Interviewer: The target is an HPt domain-containing protein from Treponema: MYLDKAAAMELVDGDMEIYMSLLETFIEAYEKDEAEIDRLKVLLNASAEAVLSDDVLRENVRKTAHKIKGSSYTVGANILGDSAKNIEKFLVEPSNIKSPANIELLDGFLAKFKENYANTLKEMKAVIA

The starting design is an 83-residue minibinder: MRAFRRFLRRLRGISEETEADLARAIKLIFMGDEDPDNEEIEEEIARLRRAQRGMNSGDVSADAKKRRKTIRALIRILERMLQ

The two are predicted to dock like this:
């Protein structure tokens, strides 16, 4: 269950109109807002090797993961939010950045985020259809 | 930012005050140029609580009821963002 609708309805105090509007805003922010699309694409297309070797790319991925973590939680997308959190936590720890042995672990986090993003968006669109 | 305006129009019969409350929160959640830090989120929560306290408790109009419900939801949503 990529979208926990019961938890989200608790946040919005049962207001379905607010909830539907938050879901639409999430979809439009990440599919139609050019600036957010550009940031999201950096995260979705990132490889662990590139992220670990490029300080500018790494900071952009961390910032995007932090932001989509927060917006995911606001709509009950906890699986997506948790996968963004794993990326963020990995990248803020200096020992992870220094160890090339962690390429495979970070690749796994990035791949899981990409999978969760696609499935979460699919569920959001089903709710507002 | 078309998504933002479309979001507000979808909410039926909202007052200007409710629209402003939603606009600020949506900007923090989705649209900021930089990640909002916890201080920015906490300041908006405080602003929403001040607006809530300033409302006339005897006003039972549909607009007032919608605004109170919206403010409660926005505070909960923004508190969920704090990490």
């Amino acid at each position: 269950m990529y979208l926990d609708k019961a938890a989200a309805m608790e946040l919005v105090d049962g207001d379905m109109e607010i909830y539907m509007s938050l879901l639409e805003t999430f979809i439009e922010a990440y599919e139609k807002d050019e600036a957010e699309i550009d940031r999201l694409k950096v995260l979705l297309n990132a490889s662990a090797e590139a992220v670990l070797s490029d300080d500018v790319l790494r900071e952009n991925v961390r910032k995007t993961a932090h932001k989509i973590k927060g917006s995911s939680y606001t709509v009950g997308a906890n699986i997506l939010g948790d996968s963004a959190k794993n990326i963020e936590k990995f990248l803020v720890e200096p020992s992870n950045i220094k160890s090339p042995a962690n390429i495979e672990l970070l690749d796994g986090f990035l791949a899981k985020f990409k999978e969760n993003y696609a499935n979460t968006l699919k569920e959001m669109k089903a709710v507002i259809a | 930012m078309r998504a933002f305006r479309r979001f507000l129009r979808r909410l039926r019969g909202i007052s200007e005050e409710t629209e402003a409350d939603l606009a600020r929160a949506i900007k923090l959640i989705f649209m900021g140029d930089e990640d909002p830090d916890n201080e920015e989120i906490e300041e908006e929560i405080a602003r929403l609580r001040r607006a809530q306290r300033g409302m006339n408790s005897g006003d039972v109009s549909a607009d007032a009821k919608k605004r109170r419900k919206t403010i409660r939801a926005l505070i909960r949503i923004l508190e969920r963002m704090l990490q």

What does the site look like?

Designer: It is mostly helical. The target offers hydrophobic residues such as L11, I18, L22, F26 and V75, acidic ones such as D13, D15, E17, E24 and E28, and the basic K63 and K67. The binder meets it with helices 1, 2 and 4 and the loop after helix 2. However plausible they seem, all structures and binding effects here are computed, not measured.

Interviewer: What does the binder mutation Q52E do?

Designer: Predicted affinity is about unchanged. This helix 3 position makes no lasting target contact as either residue. Elsewhere, binder R72 and R76 lose salt bridges to target D13, at no evident cost.

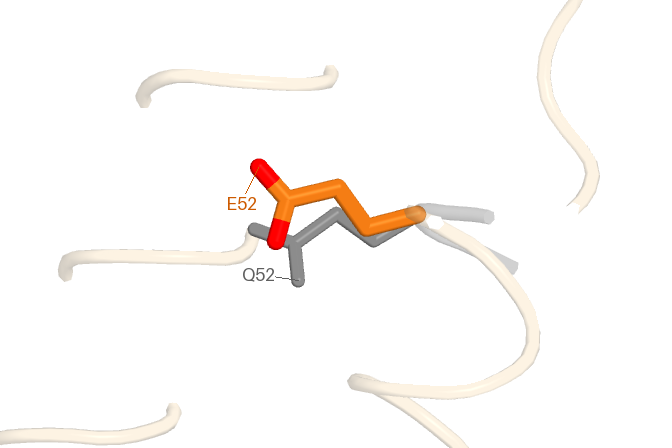
Q52E, with the old side chain gray and the new one orange; target residues, blue in close-ups, are too distant to appear. Dashes in these pictures mark polar contacts in a single prediction; the text goes by what most predictions agree on, which may be fewer bonds.

Interviewer: And R6Q, in helix 1?

Designer: It scores level with the start. Arginine packs against target E28 and pairs with its charge, whereas glutamine only grazes it, so that salt bridge seems dispensable.

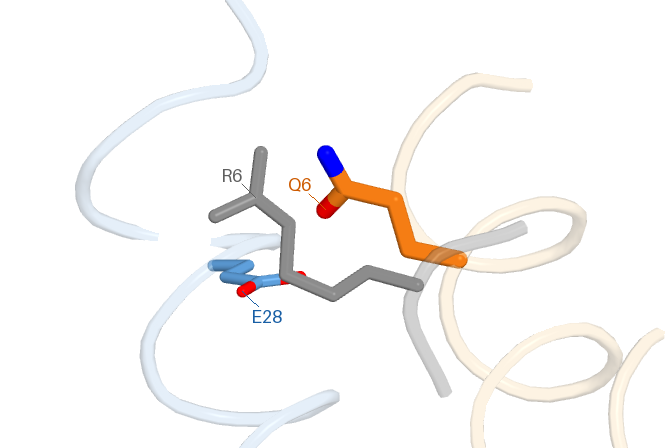
R6Q beside target E28.

Interviewer: What about R10W, in the same helix?

Designer: This mutant is predicted to bind worse. Arginine forms a salt bridge with target E24, while tryptophan finds no steady partner. The binder shifts, and its F7 leaves target S21 and L22. A flexible cation probably suits this acidic patch better than a bulky ring.

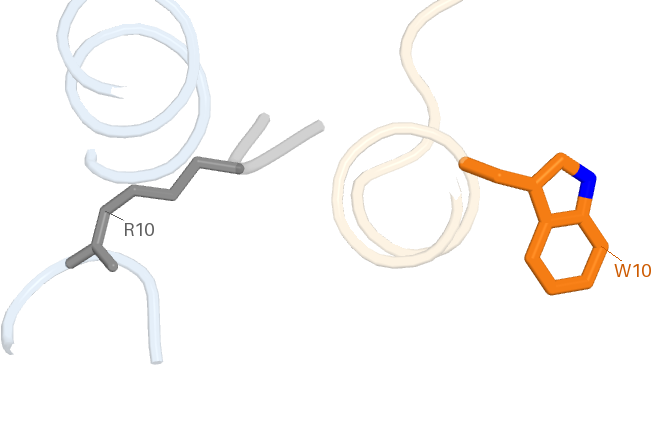
R10W, with the old binder laid onto the new pose and no target residue in range.

Interviewer: G32Y, in the loop after helix 2?

Designer: Predicted affinity holds steady. Glycine's backbone hydrogen bonds to target R39 and K67 give way to tyrosine resting against K67, possibly an even trade.

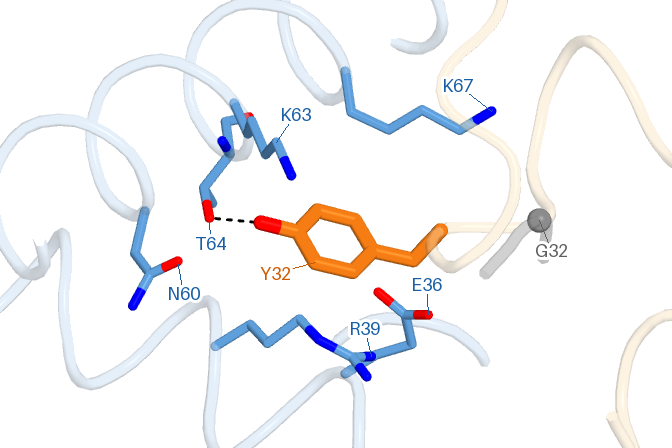
G32Y among target E36, R39, K63 and K67.

Interviewer: How does R2Y fare?

Designer: It is predicted to bind about as well as the start. Early in helix 1, arginine brushes target E28; tyrosine lies against target K32 instead, without apparent benefit.

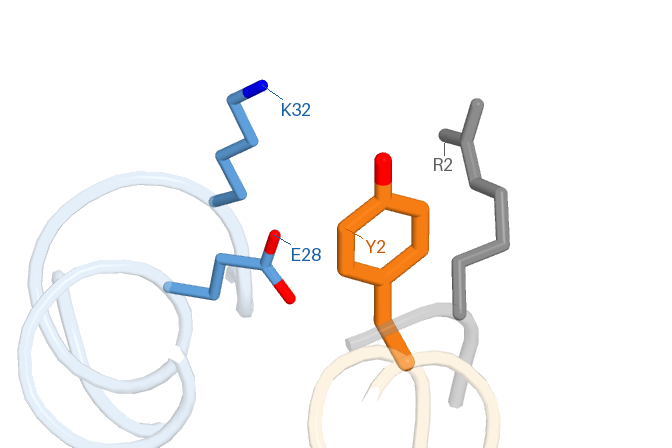
R2Y with target E28 and K32.

Interviewer: And the loop mutation D35N?

Designer: No real change in affinity is expected. Asparagine keeps aspartate's packing against target H66 and K67 and adds a hydrogen bond to the target's K63 backbone. The negative charge appears unnecessary here.

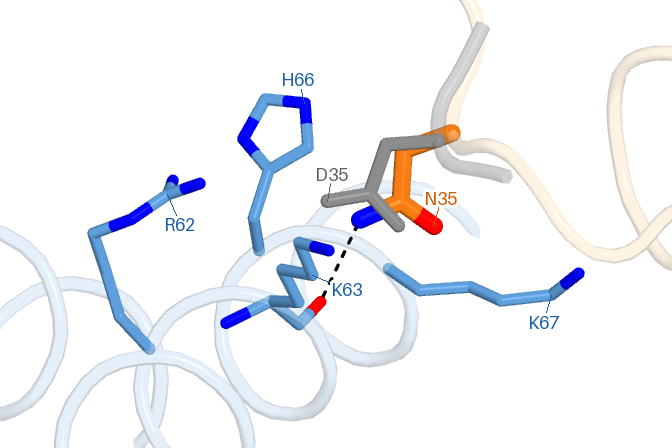
D35N near target K63, H66 and K67.

Interviewer: What happens with I77Y, in helix 4?

Designer: Predicted affinity falls sharply. Isoleucine sits against target T74, but with tyrosine the binder cannot be placed reliably. The larger, more polar ring may not fit.

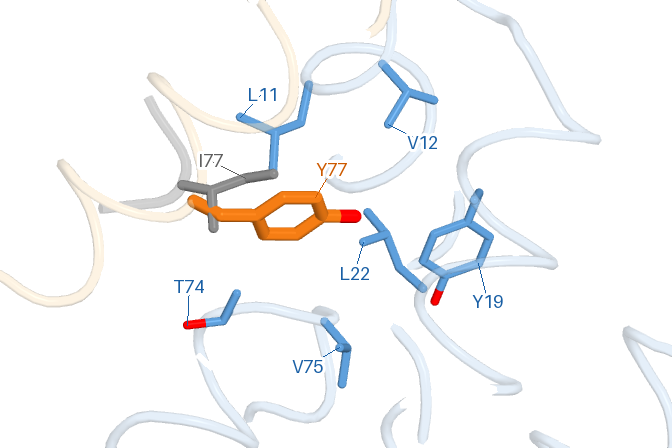
I77Y with target L11, V12, L22, T74 and V75.

Interviewer: What about R6K/M31I/M81L together?

Designer: The mutant scores about the same as the start. Lysine 6 loses target E28, and loop residue 31 still only skims target E36 and K67. In helix 4, leucine 81 keeps methionine's contact with target G70 but loses T74.

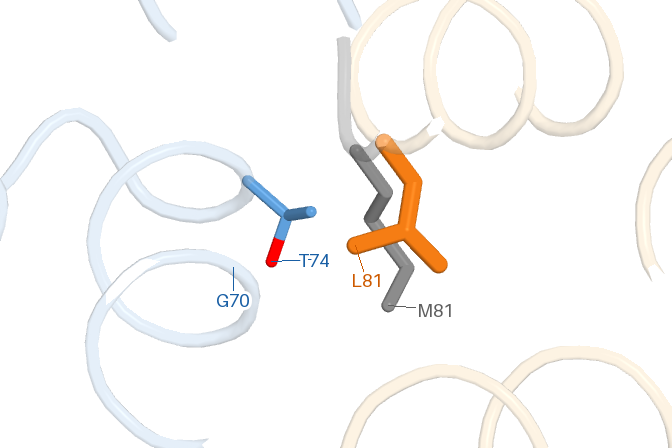
M81L beside target G70 and T74.

Interviewer: And reversing a charge with R6E?

Designer: Predicted binding hardly moves. Glutamate still lies against target E28, although like charges now replace the salt bridge. That strengthens the inference that charge at position 6 matters little.

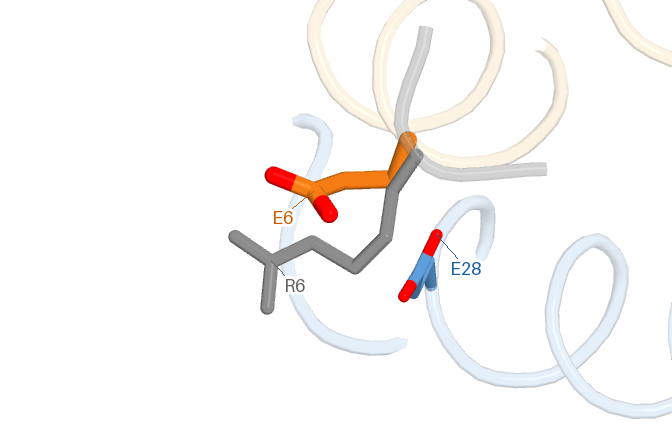
R6E next to target E28.

Interviewer: F7S, also in helix 1?

Designer: It is expected to leave affinity much as it is. The ring's packing against target S21 and L22 is replaced by a backbone hydrogen bond to S21 and a hydrogen bond to target T25. These polar contacts may compensate.

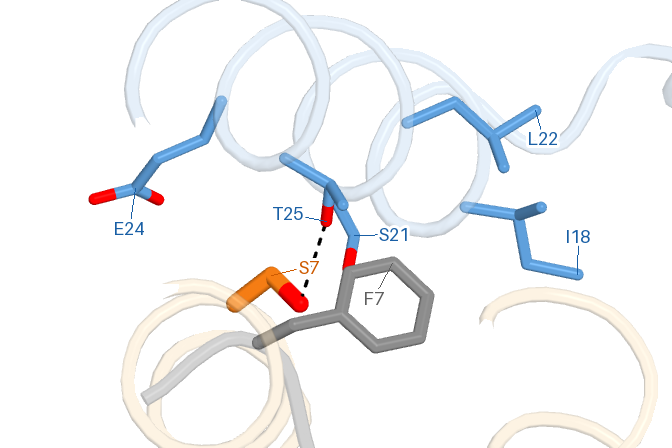
F7S with target S21, L22 and T25.

Interviewer: How about three loop mutations, L11I/G32P/S61E?

Designer: They score on a par with the start, which remains the running best. Binder residue 11 moves from target E17 to I18, proline trades glycine's hydrogen bonds for packing against target K67, and residue 61 stays off the interface.

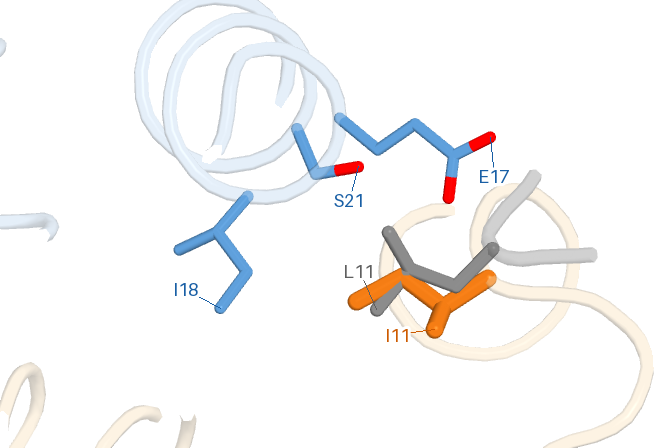
Binder L11I near target E17, I18 and S21.

Interviewer: What does M31F do?

Designer: It is expected to enhance affinity, and becomes the running best. Methionine scarcely reaches target E36 and K67, whereas phenylalanine settles onto target T25 and A29. Binder P36 also gains a backbone hydrogen bond to target H66. The ring plausibly covers a surface that methionine and isoleucine both miss.

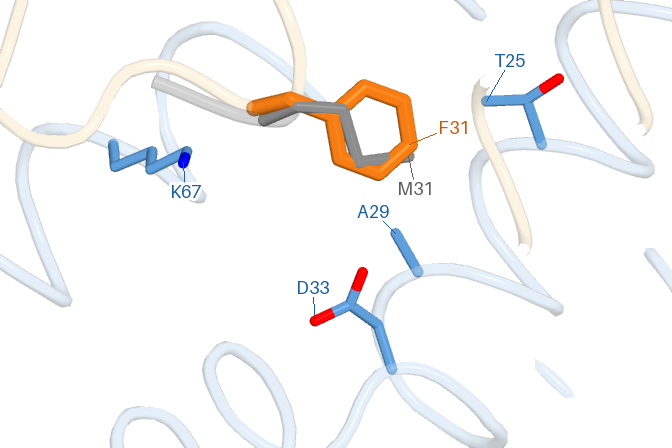
M31F with target T25, A29, D33 and K67.

Interviewer: On that background, what about I29H in helix 2?

Designer: It is predicted to destabilize the complex severely. Isoleucine nestles against target S71 and T74, with a backbone hydrogen bond to S71. Histidine yields no trustworthy arrangement, which suggests a polar ring is a poor substitute for that aliphatic packing.

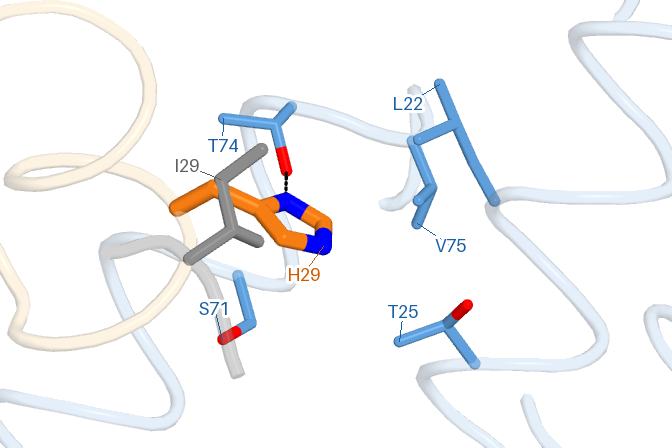
I29H among target L22, T25, S71, T74 and V75.

Interviewer: And A3E, in helix 1?

Designer: Predicted affinity rises greatly, so A3E joins M31F in the running best. Alanine touches target E28, but glutamate has no stable target contact, so its own contacts don't explain the gain. Binder F7 moves onto target T25 and E28, and binder R9 pairs with target E24. Perhaps the helix resettles more favorably.

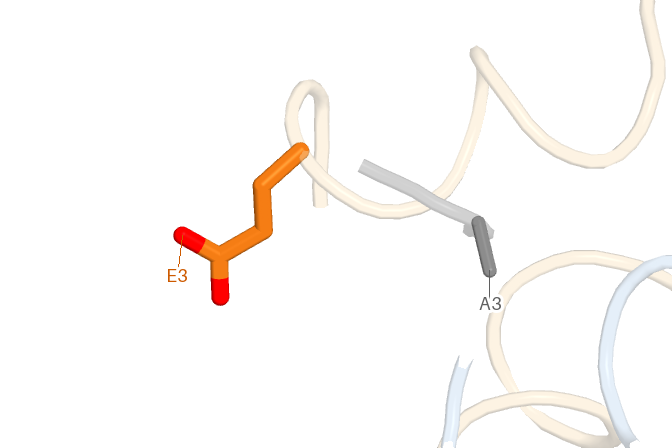
A3E, with the old binder overlaid on the new pose and no target residue near enough to draw.

Interviewer: What about F30L, in helix 2?

Designer: It scores far below the running best. Phenylalanine lies against target L22, T25, F26 and S71; leucine retains only S71, and the binder shifts. Leucine seems too small to span this largely hydrophobic patch.

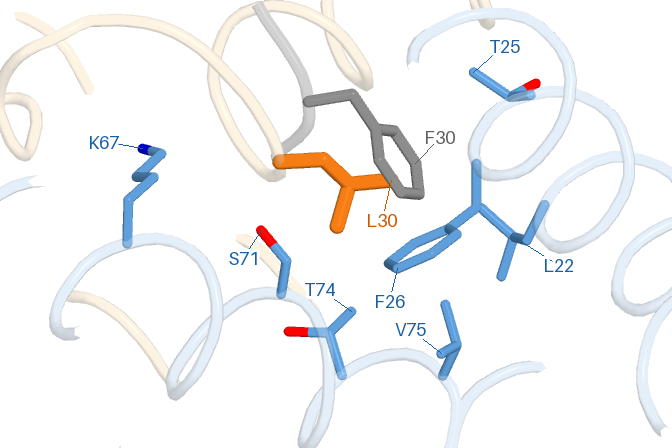
F30L with target L22, T25, F26 and S71.

Interviewer: How does Q52E/K69R/M81H fare?

Designer: It is predicted to bind better, and all three mutations carry forward. In helix 4, arginine 69 keeps lysine's contact with target D13 and adds a salt bridge to target D15, while histidine 81 loosens contact with target G70 and T74. Residue 52 remains uninvolved, and binder M1 and R2 gain backbone hydrogen bonds to target E28. The new salt bridge may help, but no single mutation can be credited.

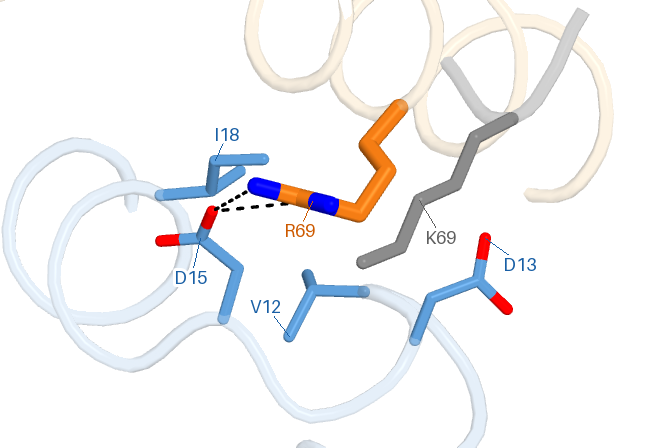
K69R near target V12, D13, D15 and I18.

Interviewer: And L74F, in helix 4?

Designer: Predicted affinity stays about level, so leucine is kept. Phenylalanine turns a glancing contact with target L22 into fuller packing, with no clear advantage.

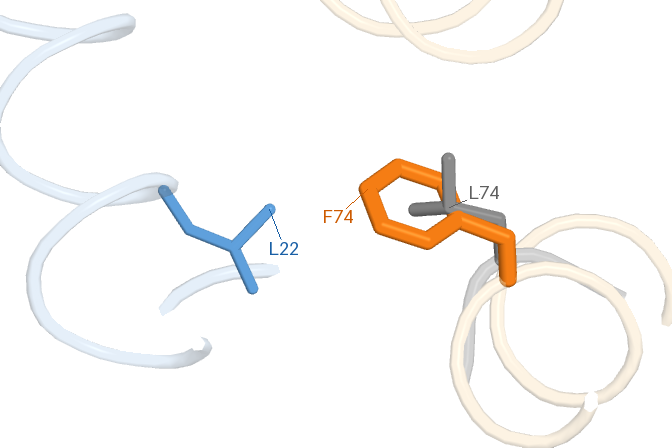
L74F beside target L22.

Interviewer: What about R10Y/L28Y/E34R?

Designer: The combination is expected to reduce affinity greatly. Binder R10 loses its salt bridge, by now with target E17. Loop residue 34 exchanges a salt bridge with target K63 for a backbone hydrogen bond to target K67, while residue 28 in helix 2 keeps its own backbone bond to K67. Losing both charge pairs could explain the drop, though the mutations' effects cannot be separated.

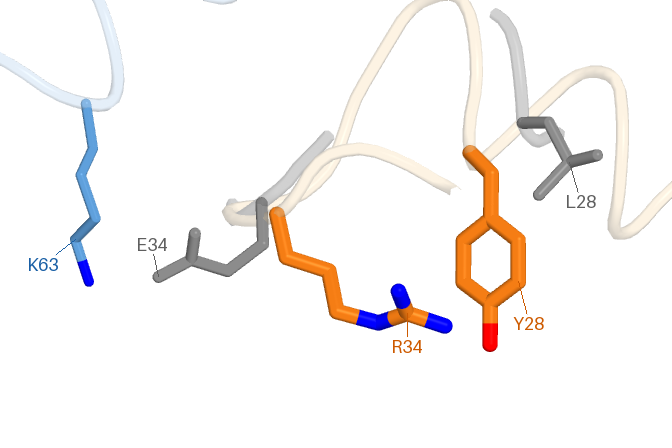
E34R and L28Y with target K63.

Interviewer: Which design comes out best overall?

Designer: The one carrying A3E/M31F/Q52E/K69R/M81H, which is predicted to bind far better than the start, with a confidently modelled interface: MREFRRFLRRLRGISEETEADLARAIKLIFFGDEDPDNEEIEEEIARLRRAERGMNSGDVSADAKKRRRTIRALIRILERHLQ

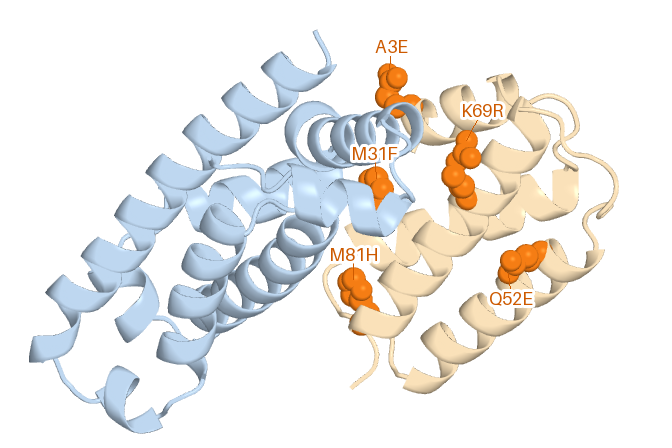
The final complex, with the target pale blue, the binder pale orange and side chains that differ from the start as orange spheres.

Interviewer: So what does this target want from a binder?

Designer: The predictions favor a hydrophobic center. That means an aromatic binder F30 against target L22, T25 and F26, another ring at 31 over target T25 and A29, and branched aliphatic side chains at 29 and 77 against target T74.

Around it, they favor complementary charges: binder R10, K66, R69 and R76 facing target D13, D15 and E17, and binder E34 facing target K63, though among these only R10 is changed on its own. Glutamate at binder position 3 is also favored, for unclear reasons, while positions 2, 6, 7, 32 and 35 tolerate the substitutions tried on the starting design.

They argue against shrinking F30, placing polar rings at 29 or 77, and replacing R10 with a bulky aromatic.